Stepwise changes to a minibinder for a bacterial DUF3368 domain-containing protein

Target, the DUF3368 domain-containing protein: MIISNATPLIAFAKINQLSLLRQIVGELTIPDAVAKEISDYTHNKTGFIDLEQETWINRQAITAKEQLALLLPSLDRGEAEVITLALEEKAKLVLIDELTGRKVAESLNLNVFGSVGILIKAKQLGEIEEVKPFLDAMLKQGIYFSQRFIDAVIQLMGEA

Starting binder: MDRLFRKLRAFLRKYADGLSDDEIDAIMEKLARVANGDSDESFSDLYDDVDDDEAEIVSLLIEVVEIYENLDFDDDDDDDFSAFLRRQ

Co-folded model of the target and the binder:
């Protein structure tokens, strides 16, 4: 079971690559707060996701409300529900882009991939040739990465 | 794997230039211990004494280790994490 925050899903939707994301992860599970964030997107905007049509994205509510309450001071609701659900289900992998959420998940012994980690994995599997074109497309859609991070990823992947 | 960690050390020095050589050595030793399962430490311990600018690069290192170390060679199994990492 792989549990995702909204940001990685929206990043792939903005570049019209939800099919690539599905190909790498197979299926995803999202908690209610993440489903609400996605549904609040307006229909005509880039990055819109029709959850009724994306049948590989499953919705599941958290039950451990006391665990959630411990995380809310540090995290937004979506991130807190992702981590809570991962602990409830003993899931080992969560998709989170934001650094604070990543650090908390890692401190709880969860493995964490962001959007870029999925691209690196896709290249490793031979599903894409290079990471750089996908990263450039995300930048064009206003998805933020620091220039140092972009340069680091491109150098790491051997892409000139 | 020693080749991977040597490359990652050089990479950390290049892109996390706010870190001293001693800080880089400490990070790489922790990374190796956590990746090998040799301690109670977690990957989050790599962020000790690292500011947010360098934490972004450290986080990338963690992802890379998880991607490439988990190519290590269990025939697996179809559990969700192994299947994700080994997708044919």
């Amino acid at each position: 079971m792989i549990i995702s925050n909204a940001t990685p899903l929206i990043a792939f939707a903005k570049i019209n690559q939800l099919s690539l994301l599905r190909q790498i992860v197979g299926e995803l599970t999202i908690p209610d707060a993440v489903a609400k964030e996605i549904s609040d997107y307006t229909h005509n905007k880039t990055g819109f996701i029709d959850l009724e049509q994306e049948t590989w994205i499953n919705r599941q509510a958290i039950t451990a409300k006391e665990q959630l309450a411990l995380l809310l001071p540090s995290l937004d609701r979506g991130e807190a529900e992702v981590i809570t659900l991962a602990l409830e289900e003993k899931a080992k992998l969560v998709l989170i882009d934001e650094l604070t959420g990543r650090k908390v998940a890692e401190s709880l012994n969860l493995n964490v991939f962001g959007s870029v980690g999925i691209l690196i994995k896709a290249k490793q599997l031979g599903e894409i040739e290079e990471v750089k074109p996908f990263l450039d497309a995300m930048l064009k859609q206003g998805i933020y990465f620091s220039q140092r991070f972009i340069d680091a990823v491109i150098q790491l992947m051997g892409e000139a | 794997m020693d080749r991977l960690f040597r490359k990652l050390r050089a990479f950390l020095r290049k892109y996390a230039d706010g870190l001293s050589d001693d800080e880089i050595d400490a990070i790489m030793e922790k990374l190796a211990r956590v990746a090998n399962g040799d301690s109670d430490e977690s990957f989050s311990d790599l962020y000790d004494d690292v500011d947010d600018d360098e934490a972004e690069i450290v986080s990338l290192l963690i992802e890379v280790v998880e991607i490439y170390e988990n190519l290590d060679f269990d025939d697996d199994d179809d559990d969700d994490f192994s299947a994700f990492l080994r997708r044919q």

All structures and binding effects here were computed rather than measured, and they could be wrong.

Step 1. In the Y15F + E63F + E66A variant, the binder's predicted hold on the target was weaker. F15 kept the tyrosine's contacts, and A66 touched target F113 instead of N111. In helix 4, F63 packed against target R102, F113, G117 and I120, giving up a salt bridge to R102 and hydrogen bonds to the G114 and G117 backbone. No single swap could be blamed, and the starting design remained the current lead.

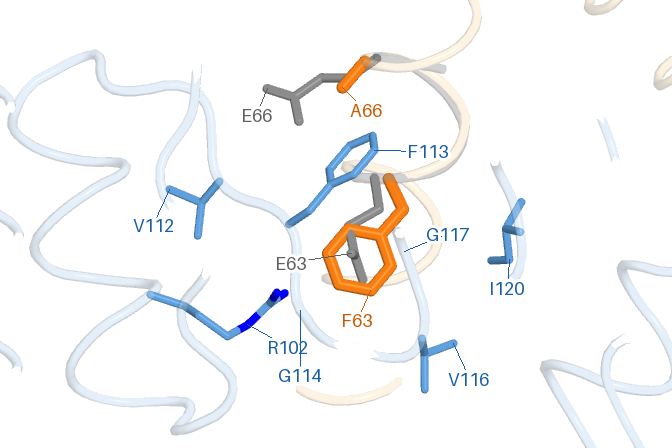
E63F and E66A near target R102, F113, G117 and I120, with old side chains gray, new ones orange and target residues blue. Throughout, dashed lines are the polar contacts of just the one model drawn; the text goes by what most predictions agree on, which may be fewer bonds.

Step 2. With Y47A + L85K + R86Y in place, the binder was predicted to underperform the current lead. In helix 3, Y47 had lain against target K103 and E106 and hydrogen-bonded to E106, whereas alanine only grazed K103. In helix 5, K85 lost the leucine's contacts with target F113 and K121, and Y86 found no lasting partner. The binder shifted, plausibly for want of these supports, and the swaps were dropped.

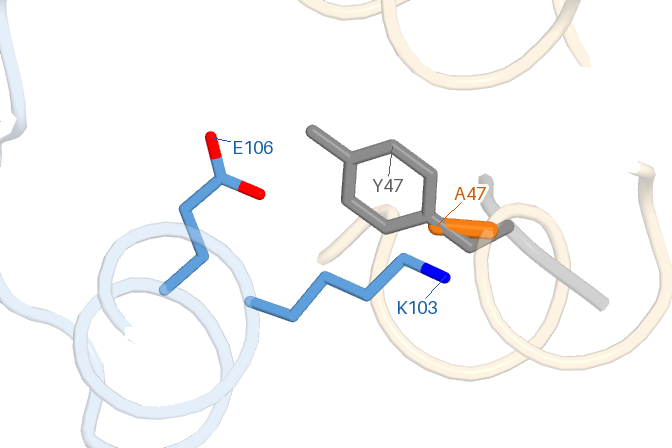
Y47A beside target K103 and E106.

Step 3. Where E63D was made, predicted affinity was preserved. The shorter acid kept the salt bridge to target R102 but no longer reached F113, G114 or G117, and the binder shifted. The glutamate's extra reach therefore seemed dispensable, though E63 stayed.

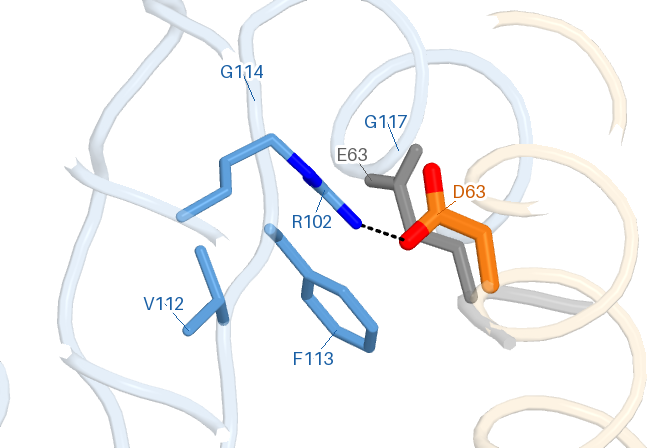
E63D with target R102, F113, G114 and G117.

Step 4. With the current lead as the baseline, S42R + E66D lowered predicted affinity. In a binder loop, R42 improved on serine's faint contacts, hydrogen-bonding to the target's S107 backbone and packing against N109. However, the shorter D66 only brushed target N111, and binder I67 and F84 lost some packing. Those losses may have outweighed the gain, and neither swap was kept.

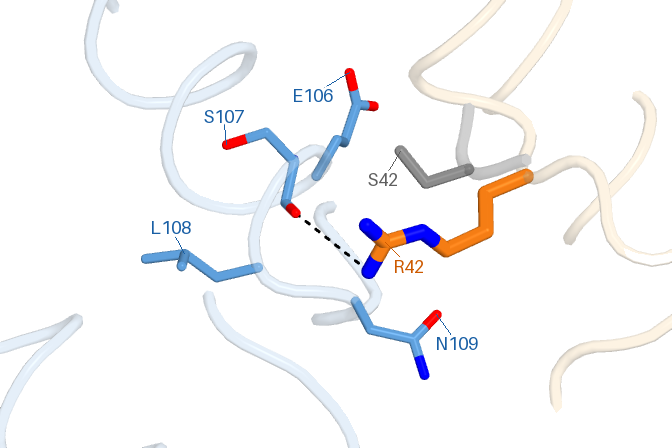
S42R near target E106, S107 and N109.

Step 5. No effect on affinity was expected from S44A + R87S. A44 in helix 3 sat against target E106 and S107 just as serine had, and R87 had only a marginal contact with target L125 to lose. The current lead stood.

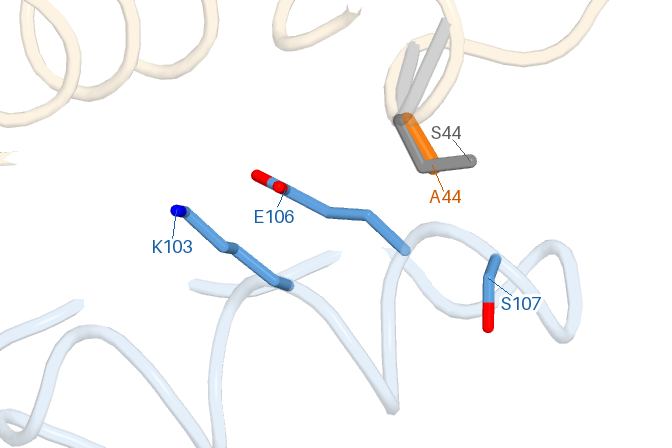
S44A facing target K103, E106 and S107.

Step 6. In the presence of L85V, modelled binding appeared unaffected. The smaller valine lost the packing against target F113 but kept a hydrogen bond to K121 through its own backbone. The leucine side chain seemed to add little, although it was retained.

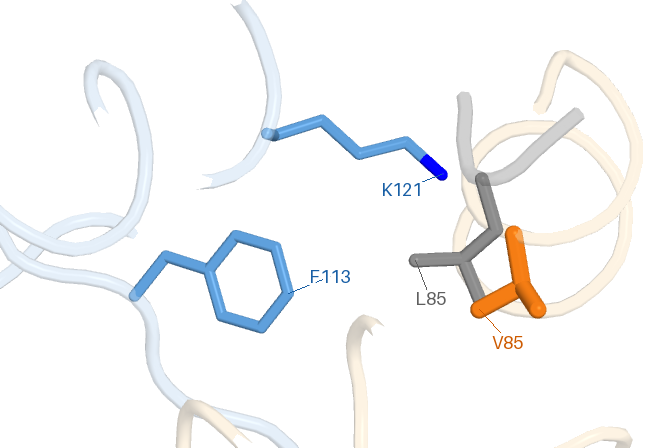
L85V near target F113 and K121.

Step 7. In the F11W variant, the binder's predicted hold on the target was stronger. In helix 1, F11 had rested on target A152 and L156. Tryptophan kept both contacts, extended to Q155 and hydrogen-bonded to the A152 backbone. Its larger ring carries an NH donor that phenylalanine lacks, which probably suited this partly nonpolar stretch of helix. The binder also shifted, with its F73 replacing F84 against target L93. This variant became the current lead.

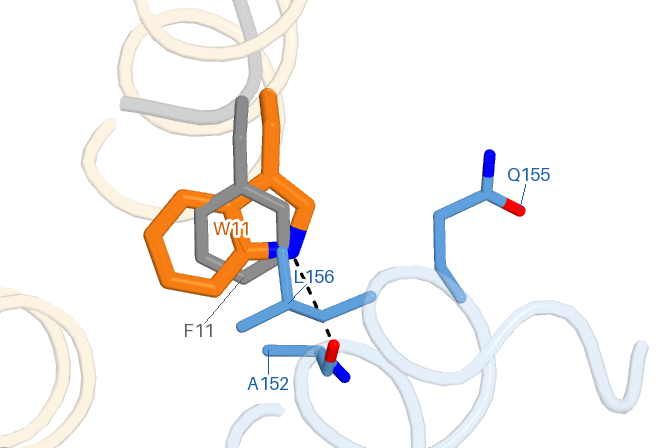
F11W against target A152, Q155 and L156.

Step 8. With I57A + Y68A + D79N in place, the binder was predicted to fall far short of the current lead. In helix 4, I57 had packed against target R148 and Y68 against Q124, and neither alanine held a contact. N79 lost a faint touch on Q124. The salt bridge from binder E54 to target R148 also vanished, as did packing on L99 and L156. Trimming two large side chains may have unsettled the helix, and the set was discarded.

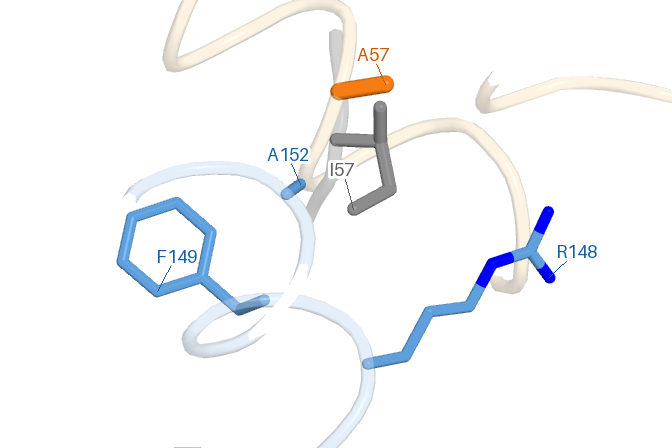
I57A near target R148, F149 and A152.

Step 9. Where S44A was made alone, predicted affinity held steady. Alanine again matched serine's packing against target E106 and S107, suggesting that the hydroxyl was unnecessary. The current lead kept S44.

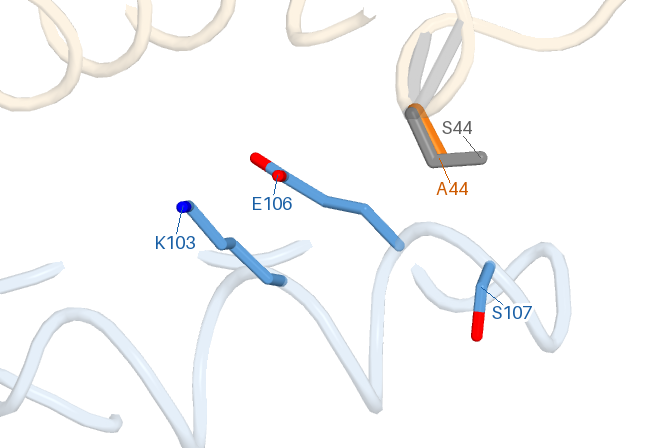
S44A alongside target E106 and S107.

Step 10. Relative to the current lead, S59D kept predicted affinity at baseline. In helix 4, aspartate turned a hydrogen bond with target R102 into a salt bridge and added packing on L99 and R102. The cost of stripping water from a charge, or the loss of binder Y47's hydrogen bond to target E106, may have cancelled the gain. The swap was not adopted.

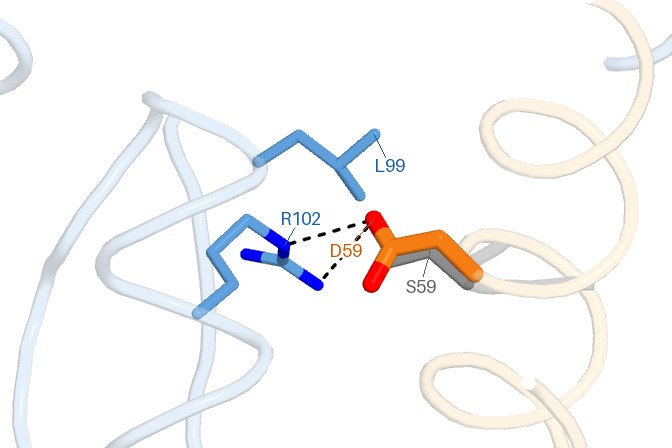
S59D beside target L99 and R102.

Step 11. The predicted effect of S42T + I57L + E66Q on affinity was beneficial. T42 remained at the margin of the interface, and L57 only skimmed target R148, F149 and A152, where isoleucine had packed on R148. The clearest gain was at Q66, which turned glancing contacts into a hydrogen bond with target N111 and packing on F113. An amide can both donate and accept hydrogen bonds, making it a natural partner for asparagine. The binder also shifted, and the credit could not be divided. All three swaps were carried forward.

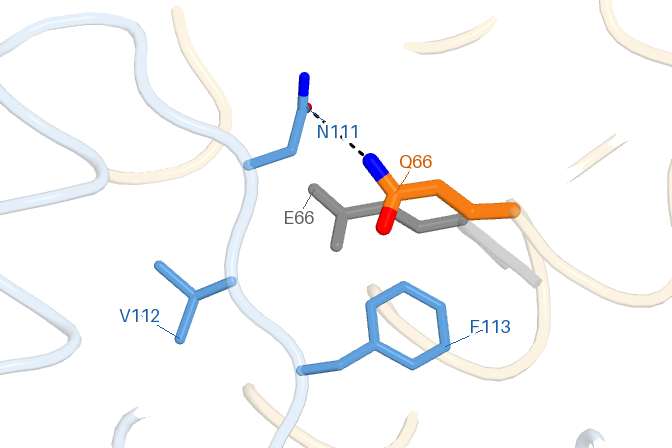
E66Q with target N111, V112 and F113.

Step 12. In the presence of L60I + D72V, modelled binding appeared enhanced. In helix 4, I60 kept target F149 and V153 and exchanged L156 for V116 and I120. In the following loop, D72 had no stable partner, but valine packed against target K92, L93 and N111. Binder T42 also gained a hydrogen bond to the target's E106 backbone. Better nonpolar fit at either swapped position could explain the result, and both swaps entered the current lead.

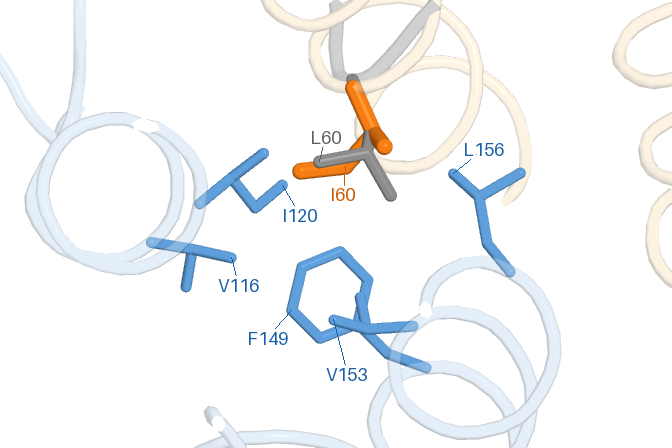
L60I among target V116, I120, F149, V153 and L156.

Step 13. In the S44A + S59D + V64I variant, the predicted hold on the target was unchanged. A44 kept serine's contacts, and D59 again paired with target R102. In helix 4, I64 added target L156 to valine's contact with I120, while binder K7 lost its hydrogen bond to the L156 backbone. With no net gain, the current lead stayed.

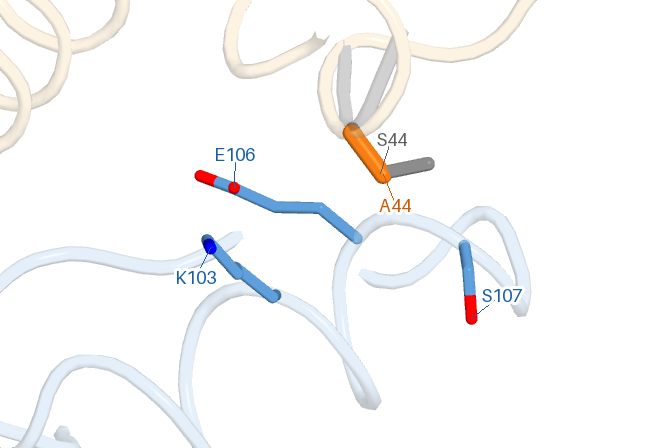
S44A next to target K103, E106 and S107.

Step 14. With D53E + S59D + F84W in place, the binder was predicted to match the current lead. In helix 4, the longer E53 added packing and a salt bridge with target R148, and D59 paired with R102. Neither ring at binder position 84 held a contact. Binder acids already engaged both arginines, so more may have been redundant. None of the swaps was kept.

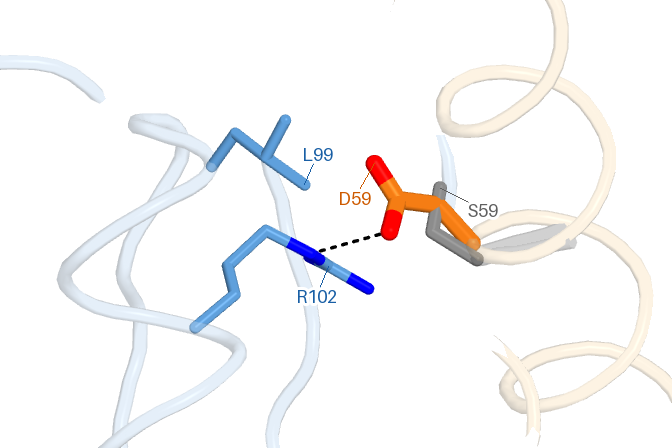
S59D near target L99 and R102.

Step 15. Where E63W was made, predicted affinity was maintained. Tryptophan gave up the salt bridge to target R102 but spread over R102, F113, G114, V116 and G117, and hydrogen-bonded to the backbone of V112 instead of G114. Broader packing may have compensated for the charge, so the lost salt bridge alone was an unlikely explanation for step 1. E63 was retained.

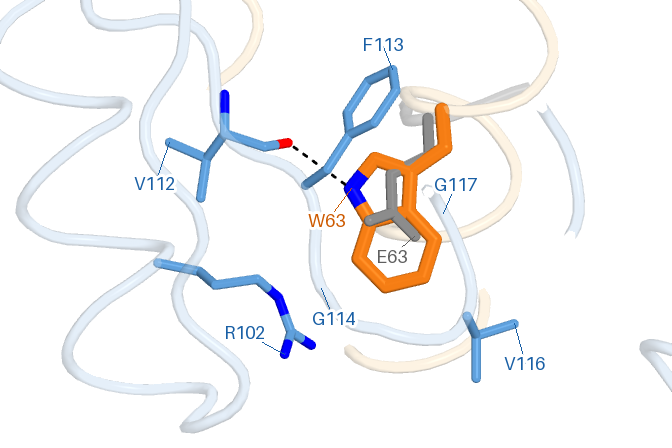
E63W against target R102, V112, F113, G114, V116 and G117.

Step 16. Against the current lead, W11F + Y15Q reduced predicted affinity. F11 lost the hydrogen bond to the target's A152 backbone. Its helix 1 neighbour Q15 hydrogen-bonded to target Q155 but gave up tyrosine's packing on D151 and Q155, and binder E54 and E56 lost their salt bridges to target R148. The result agreed with step 7, although the two swaps were not separated here. Both were dropped.

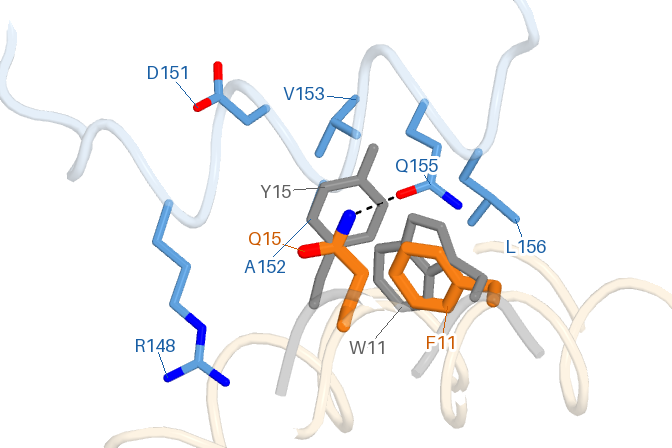
W11F and Y15Q along target R148, D151, A152, Q155 and L156.

The best design came from step 12 and carried F11W + S42T + I57L + L60I + E66Q + D72V. It was predicted to bind far better than the start, with a confidently modelled interface.

Final binder: MDRLFRKLRAWLRKYADGLSDDEIDAIMEKLARVANGDSDETFSDLYDDVDDDEAELVSILIEVVQIYENLVFDDDDDDDFSAFLRRQ

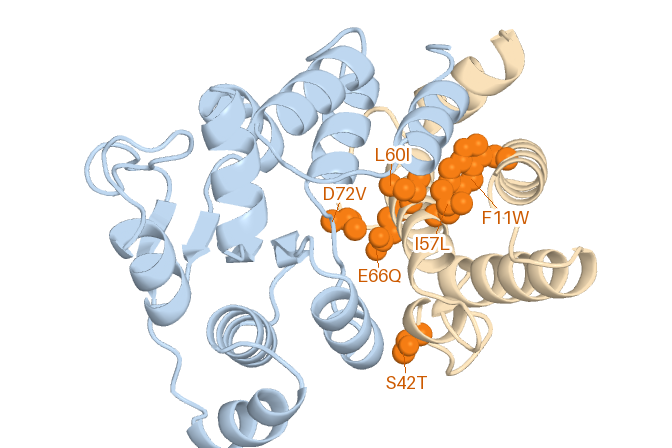
The final complex, with the target pale blue, the binder pale orange and side chains that differ from the start as orange spheres.

The predictions favored tryptophan at binder position 11, covering target A152 and L156 and donating a backbone hydrogen bond. This was the only gain traced to a single swap. As parts of combinations, they also favored branched nonpolar residues at 60, facing target V116, I120, F149 and V153, and at 72, facing K92 and L93, along with glutamine at 66 beside target N111.

Binder Y15, Y47, I67, Y68 and F73 supplied further packing, while E54 and E56 paired with target R148. Position 44 accepted serine or alanine, and 63 accepted either acid or tryptophan. Extra acids near target R102 and R148 brought no predicted benefit. The combinations to avoid were those that cut Y47, or I57 and Y68, down to alanine, shortened position 66, or replaced Y15, although none of those changes was tested alone.